Target: secondary thiamine-phosphate synthase enzyme, a bacterial protein, of which the sequence shown may be one domain.

Target sequence: MKVFTTAIRIKSSAKTAEVNITNQVEAVILESNVYEGMALVFTGHTTASIHLSNADRDLEEDFHNLLKEIVPNKPDFRHNKGDYGRNADAHLKSVLVGNSVTVPVTKGRLALGQWQAIYFSEFDGPRSRLISIKVFGAAEPGTNP

Starting binder, a 71-residue minibinder: KYTVDEYREMIREFIRENYSPKDEIKISKSAREEDGLYFLAARVGDISFFFIFNADGEIVDYSAFEQLRSQ

A model of the two together, with the target as the first chain:
Amino acid sequence: MKVFTTAIRIKSSAKTAEVNITNQVEAVILESNVYEGMALVFTGHTTASIHLSNADRDLEEDFHNLLKEIVPNKPDFRHNKGDYGRNADAHLKSVLVGNSVTVPVTKGRLALGQWQAIYFSEFDGPRSRLISIKVFGAAEPGTNP
Amino acid sequence: KYTVDEYREMIREFIRENYSPKDEIKISKSAREEDGLYFLAARVGDISFFFIFNADGEIVDYSAFEQLRSQ
């Protein structure tokens, strides 16, 4: 059993953004030489999130609008009173959406459904963000890294 | 369609021509094949690449992104 650990950097250009990172995670899996196992994709940023979704720009906008409706920017959130930035809404969106996904690796690939992609969501940009990736598993039988 | 070594050489040529790298070009030793497409990864320093080829050896798409070196 091997564990491959790395991080990728995503630079957001606006306060909010949806970034499809599926290809970046696939590249990490190829580098890891893991054939059967799983990939953990995690962000330690409390104003960003990781989730699975259909790769569709209209759905990205619907997701943004839904989050804005559920967590409007309220100046009087208690967190805003003790923070130099008024970003409680970004923190709450991160709590609601979550900070990681775990996807099976089968035959050296992400075992995603036909319509699934891995998304990183920015809620408090523009910022440089780190996404931690751990790939766990076994190499292809008969190969030697 | 091409061998893995041939795709790897196409990647080396592409990166040399478009990025003029000073660091060693490291390329995955295997390719993933799916639906007539071929996927390989490469790395030059802190820059990682994901390449998608068709059977004719054309780059259908690629991504370049920042990946931190192990400290």

Every structure and every outcome described here is computed rather than measured, with effects on binding judged in silico from a model's own score for the interface.

The first round makes the mutation S48->L in strand 3 of the binder. It is predicted to destabilize the complex severely, so the starting design remains the incumbent. S48 has no lasting contact with the target, whereas L48 packs against the target's A27 and V28. The new side chain therefore gains contacts and still loses badly. The contacts don't explain this; one possibility is that the bulkier leucine disturbs an arrangement that the small serine leaves alone.

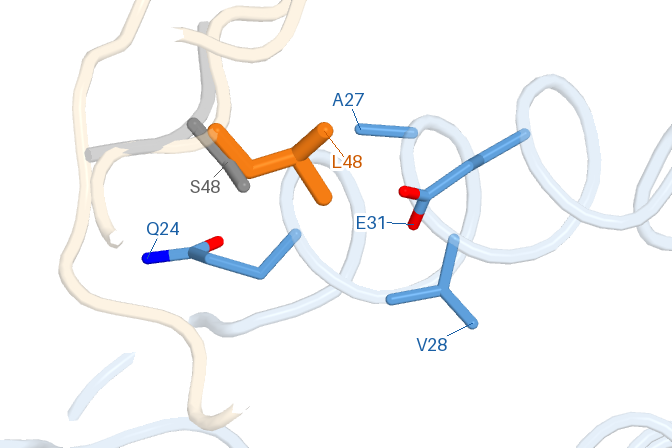
S48->L on the binder, with the old side chain in gray, the new one in orange and the target's Q24, A27, V28 and E31 in blue. Each close-up shows one of several predicted models, with close polar atoms joined by dashes; the text follows the consensus of the predictions, so the two can differ.

The next round turns to F50, also in strand 3, with the mutation F50->L. Predicted affinity is essentially unchanged, and the incumbent stays. F50 lies across four target residues, N23, E26, A27 and L30, while L50 keeps its packing only on N23 and A27. Leucine is smaller than phenylalanine but still greasy, which may be why the narrower footprint costs nothing noticeable.

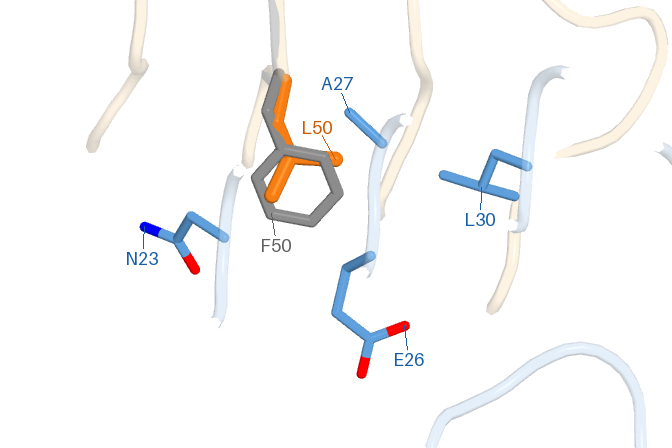
F50->L on the binder, beside the target's N23, E26, A27 and L30.

At Q67, in the loop that follows strand 4, the mutation is Q67->E. It is inferior by the score, and the incumbent is kept. Q67 hydrogen-bonds with the target's T6 and E31 and packs on T6 and I8. E67 retains the T6 bond and the packing, but loses the bond with E31 and places a second negative charge close to that acid. Repulsion between like charges is the probable reason for the loss.

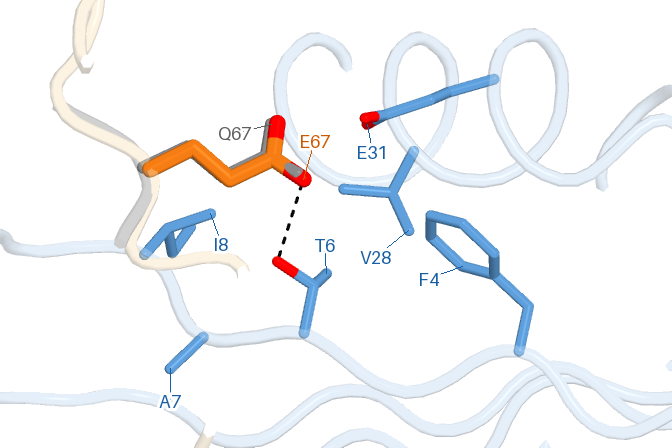
Q67->E on the binder, among the target's F4, T6, A7, I8, V28 and E31.

In strand 2, the mutation F39->T replaces a large aromatic side chain with a small polar one. The predicted effect is neutral, so F39 stays in the incumbent. Both side chains only graze the target's L30. The contacts that move are elsewhere in the binder: F50 loses its packing on E26, A27 and L30, while R32 gains packing on E26 and the backbone of E33 gains a hydrogen bond to R109. These gains and losses may roughly cancel.

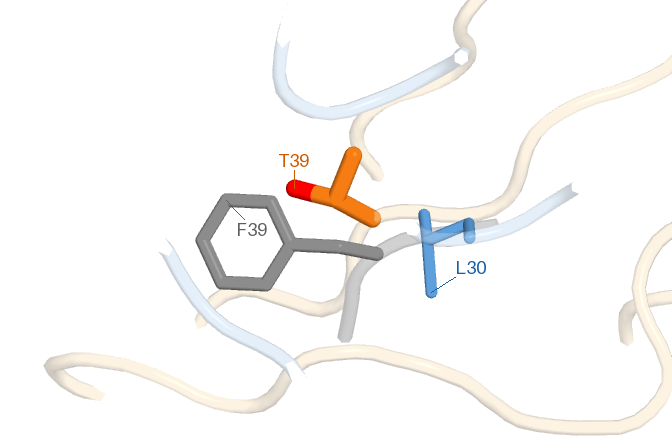
F39->T on the binder, near the target's L30.

F50 is varied again, this time with the mutation F50->N. Predicted affinity falls, and the incumbent is unchanged. Where F50 packs on N23, E26, A27 and L30, N50 makes only slight contact with N23 and A27. New contacts appear nearby, with S28 on L30, R32 on E26 and the E33 backbone bonded to R109, but they don't make up the difference. A short polar side chain is probably a poor substitute for a greasy one over A27 and L30.

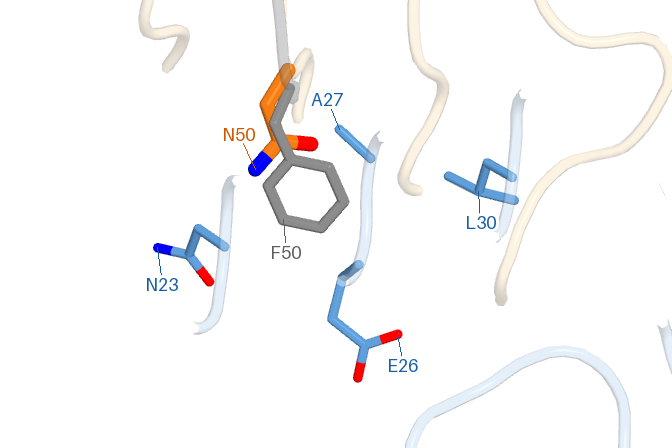
F50->N on the binder, beside the target's N23, E26, A27 and L30.

The mutation S63->T, in strand 4, adds a single methyl group. It is superior by the score, and S63->T is carried forward in a new incumbent. S63 only brushes the target's N23. T63 forms a hydrogen bond with N23 and packs on both N23 and Q24. Threonine keeps serine's hydroxyl and adds a little bulk, so it can plausibly offer polar and packing contact together.

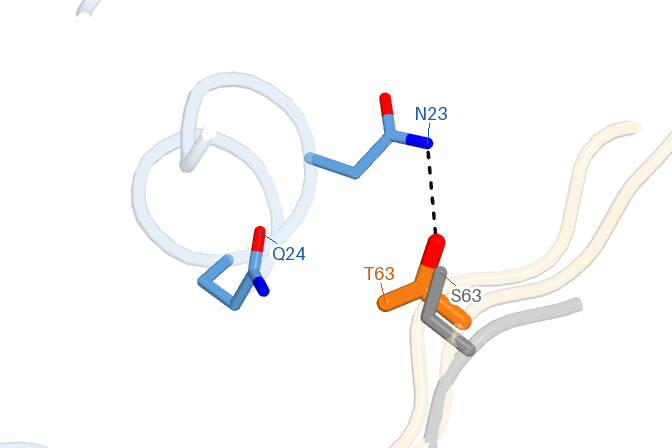
S63->T on the binder, facing the target's N23 and Q24.

Working from that design, the next round makes the mutation L40->F in strand 2. No real change in binding is predicted, and the incumbent stands. L40 touches the target's L30 only lightly, and so does F40. The larger ring brings no firmer contact, which fits the flat result.

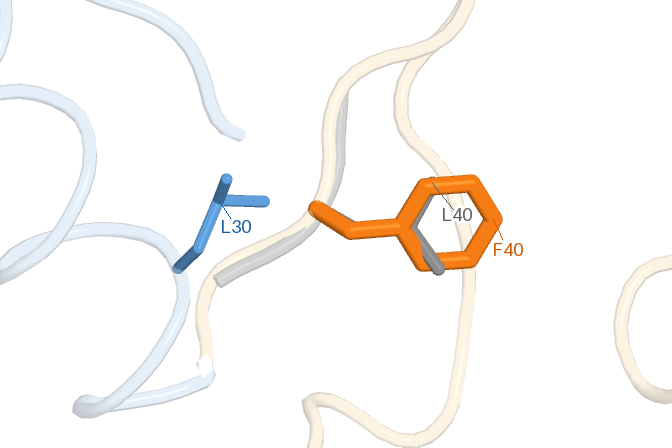
L40->F on the binder, near the target's L30.

Q71 is the binder's last residue, and the mutation there is Q71->N. The predicted outcome is level with the incumbent, which is retained. Neither side chain holds a steady contact with the target. Exchanging one uncharged amide for a slightly shorter one, away from any lasting contact, would be expected to matter little.

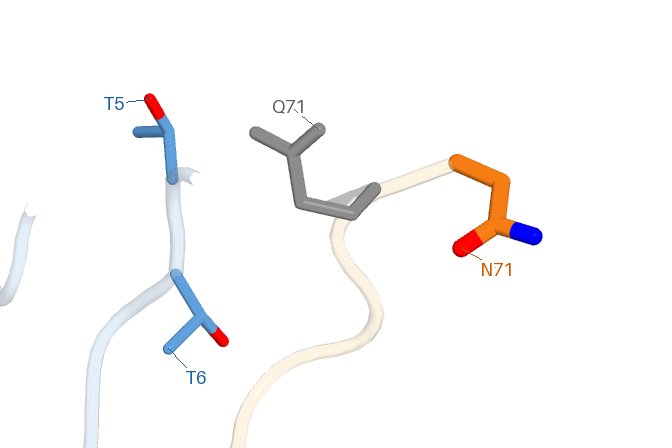
Q71->N at the end of the binder, with the target's T5 and T6.

The mutation S30->A falls in the loop before strand 1. It is predicted to stabilize the complex, and S30->A joins S63->T in the new incumbent. S30 lightly touches the target's L30 and N33; A30 touches only L30, and just as lightly. The more striking change is at the neighboring R32, which now forms a salt bridge with the target's E140. That pairing of opposite charges may account for the gain, since A30 itself makes no stronger contact than the serine did.

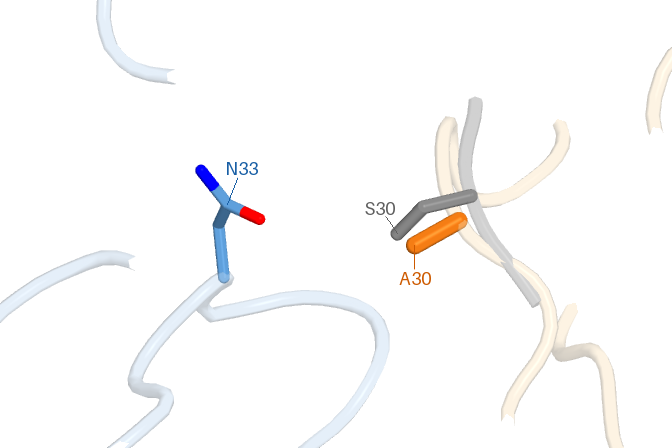
S30->A on the binder, near the target's N33.

S48->L is now repeated on the improved background. Once more it is expected to hurt binding badly, and S48 is kept in the incumbent. As before, a serine without steady contact gives way to a leucine that packs on the target's A27 and V28. The large penalty therefore persists across two backgrounds, although the contacts still don't reveal its cause.

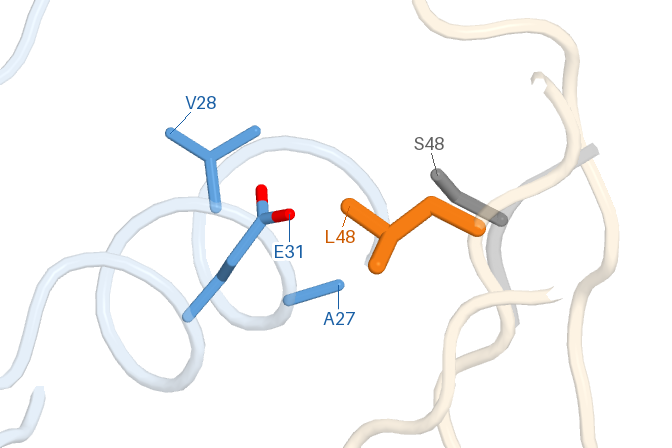
S48->L on the newer incumbent, with the target's A27, V28 and E31.

L40 is revisited with the mutation L40->Y. Predicted affinity holds steady, so the incumbent goes on unaltered. Y40, like L40, just reaches the target's L30, though A30 now packs on that same residue. Neither an added ring nor an added hydroxyl makes position 40 a real point of contact, which probably explains its indifference.

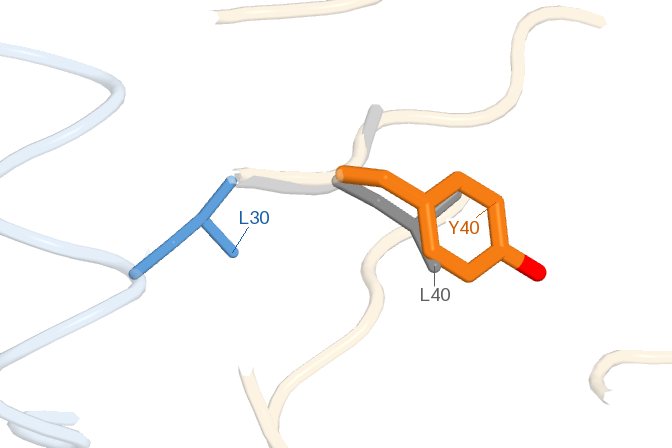
L40->Y on the binder, near the target's L30.

F39 also returns, with the mutation F39->I. The complex is predicted to be strongly destabilized, and the incumbent keeps its phenylalanine. In this background F39 packs on the target's R109, whereas I39 only grazes L30. Other contacts go too: R32 loses its packing on Y35 and its salt bridge with E140, and F50 loses its packing on L30. An aromatic ring can pack well against an arginine, so losing that partnership is a plausible part of the damage. F39->T was neutral earlier, but there F39 was not packed on R109.

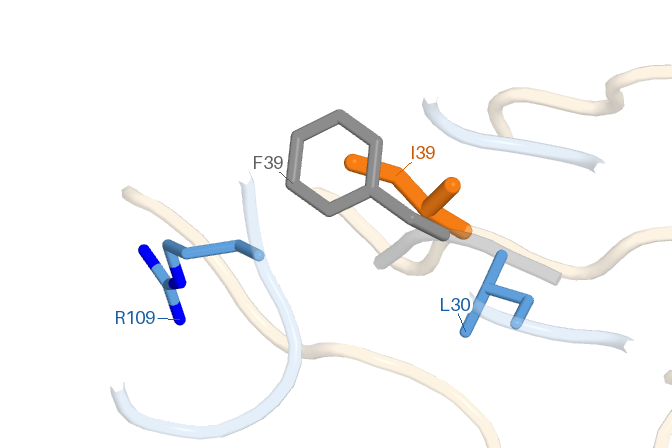
F39->I on the binder, with the target's L30 and R109.

The next mutation is T63->A, at the position where threonine replaced serine. It is far inferior by the score, and T63 remains in the incumbent. T63 hydrogen-bonds with the target's N23 and packs on N23 and Q24; A63 has no steady contact with the target at all. The salt bridge between R32 and E140 disappears as well. Alanine has no hydroxyl and less bulk, so the loss of both local contacts probably contributes.

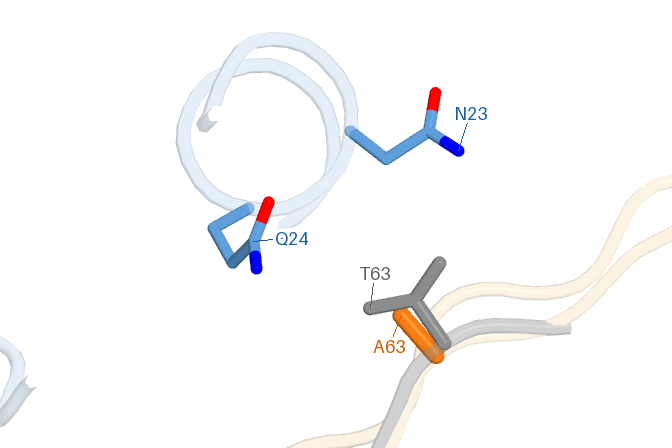
T63->A on the binder, facing the target's N23 and Q24.

At F50, the mutation F50->Y keeps the ring and adds a hydroxyl. The score barely separates the two, and the incumbent stays. Y50 packs on the same four target residues as F50: N23, E26, A27 and L30. With the aromatic footprint preserved, a neutral prediction is unsurprising.

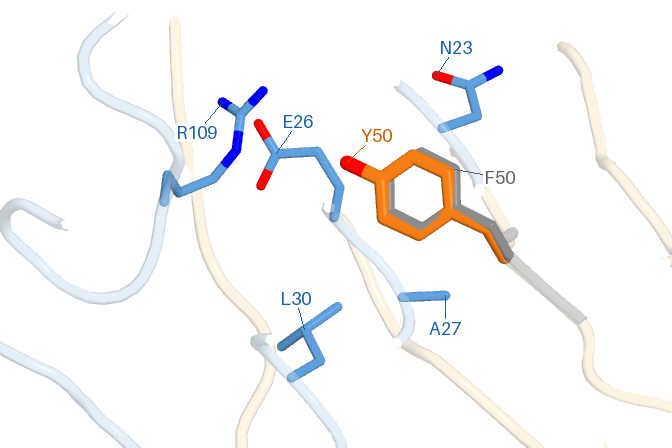
F50->Y on the binder, beside the target's N23, E26, A27, L30 and R109.

L68, in the loop after strand 4, is shortened by the mutation L68->V. Predicted binding is about as good as before, and the incumbent is retained. L68 packs on the target's A7 and L130, and its backbone is hydrogen-bonded to the backbone of A7. V68 loses the packing but keeps that backbone pairing, and its backbone also bonds to T6. The backbone contacts may be what makes the smaller side chain tolerable.

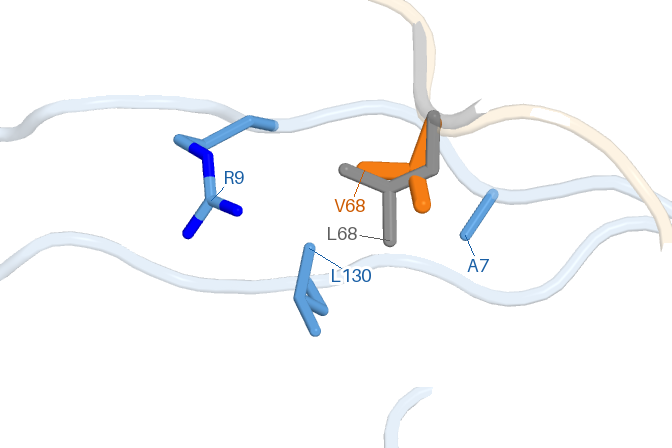
L68->V on the binder, with the target's A7, R9 and L130.

Position 63 is tried with an acid in the mutation T63->D. This is predicted to weaken binding greatly, and the incumbent still carries T63. D63 keeps a hydrogen bond with the target's N23 but loses the packing on N23 and Q24. The bond alone evidently doesn't secure the prediction; a charged side chain is probably a poor replacement for threonine's methyl group here.

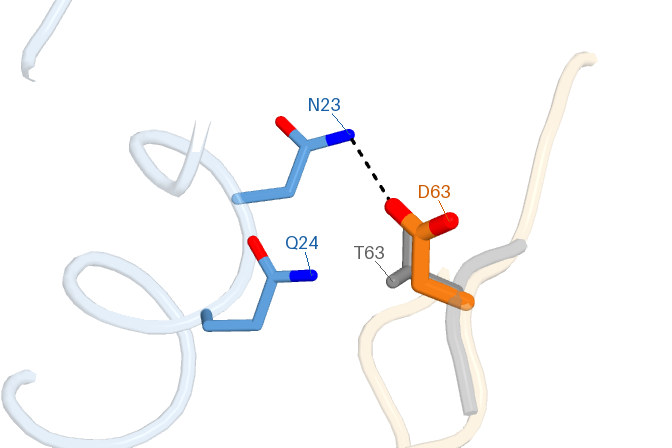
T63->D on the binder, facing the target's N23 and Q24.

Near the end of the chain, the mutation S70->V exchanges a small polar side chain for a greasy one. Predicted affinity neither rises nor falls appreciably, and the incumbent is kept. S70 brushes the target's T5, while V70 packs on T5 and T6. The added contact brings no visible benefit, perhaps because valine has little to offer beside two polar threonines.

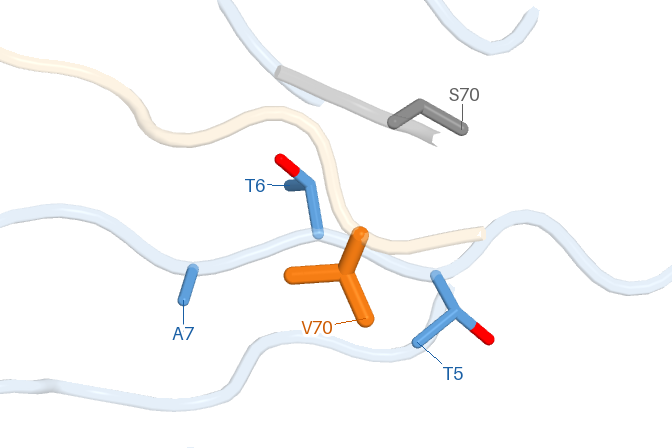
S70->V on the binder, with the target's T5, T6 and A7.

S28, in the loop before strand 1, receives the mutation S28->A. Predicted affinity rises, and S28->A is carried forward. Both S28 and A28 pack on the target's L30. Around them, A30 now packs on L30 too and D61 gains a hydrogen bond with N23, while R32 gives up its packing on L30. Removing a hydroxyl beside a greasy leucine is a reasonable explanation, though the shifts elsewhere may share the credit.

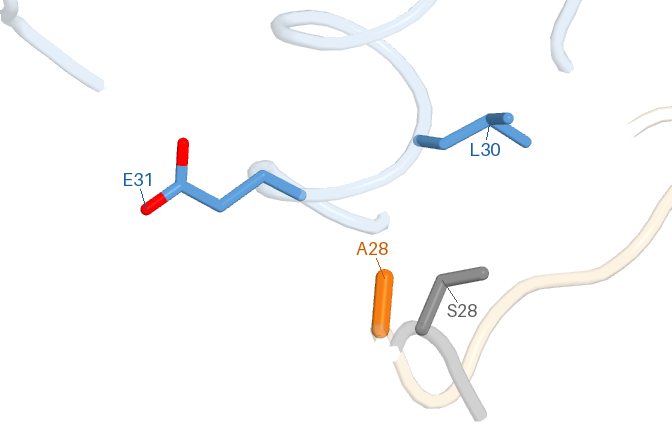
S28->A on the binder, with the target's L30 and E31.

The rounds end here, and this last incumbent is the best design overall. It differs from the start by S28->A + S30->A + S63->T, and its predicted binding is far better.

Final binder: KYTVDEYREMIREFIRENYSPKDEIKIAKAAREEDGLYFLAARVGDISFFFIFNADGEIVDYTAFEQLRSQ

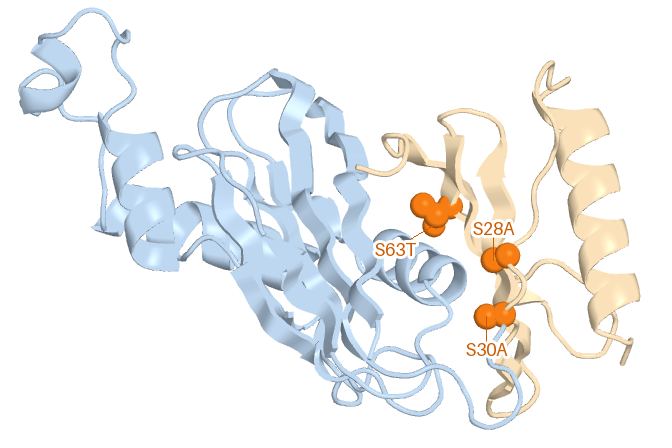
The whole final complex, with the target in pale blue, the binder in pale orange and the side chains that differ from the start as orange spheres.

What does this target want from a binder? The predictions favor a greasy patch over the target's helix residues A27 and L30. Position 50 is central to it: phenylalanine, tyrosine and leucine all serve about equally well, while asparagine is worse. Beside it, A41 packs on A27 and L30, though no round tests it. At positions 28 and 30, next to L30, small alanines are favored over serines, with the caution that contacts elsewhere shift in both cases.

Next to that patch, N23 and Q24 call for a side chain that is both polar and compact. Threonine at position 63 is predicted to do better than serine, and far better than alanine or aspartate. A hydrogen bond with N23 is not sufficient without the packing.

Charge should complement the target. In the final model R32 pairs with E140, E34 with R109, R43 with E31 and E66 with R9. These pairings are not tested directly, but the poorer result for glutamate at position 67 supports keeping negative charge away from E31; the neutral glutamine is favored there. F39 is best left aromatic where it packs on R109, since isoleucine is predicted to be much worse, although threonine was tolerated in an earlier background.

More contact is not always better. Leucine at position 48 packs on the target and is strongly disfavored both times, so a small serine is the safer choice there. Valine at position 70 also gains contact, without any predicted benefit. Positions 40 and 71 tolerate the changes tried, and position 68 accepts valine while its backbone bonding to the target's edge is maintained. The predictions thus favor spending effort on positions 28, 30, 50, 63 and 67, and leaving position 48 small.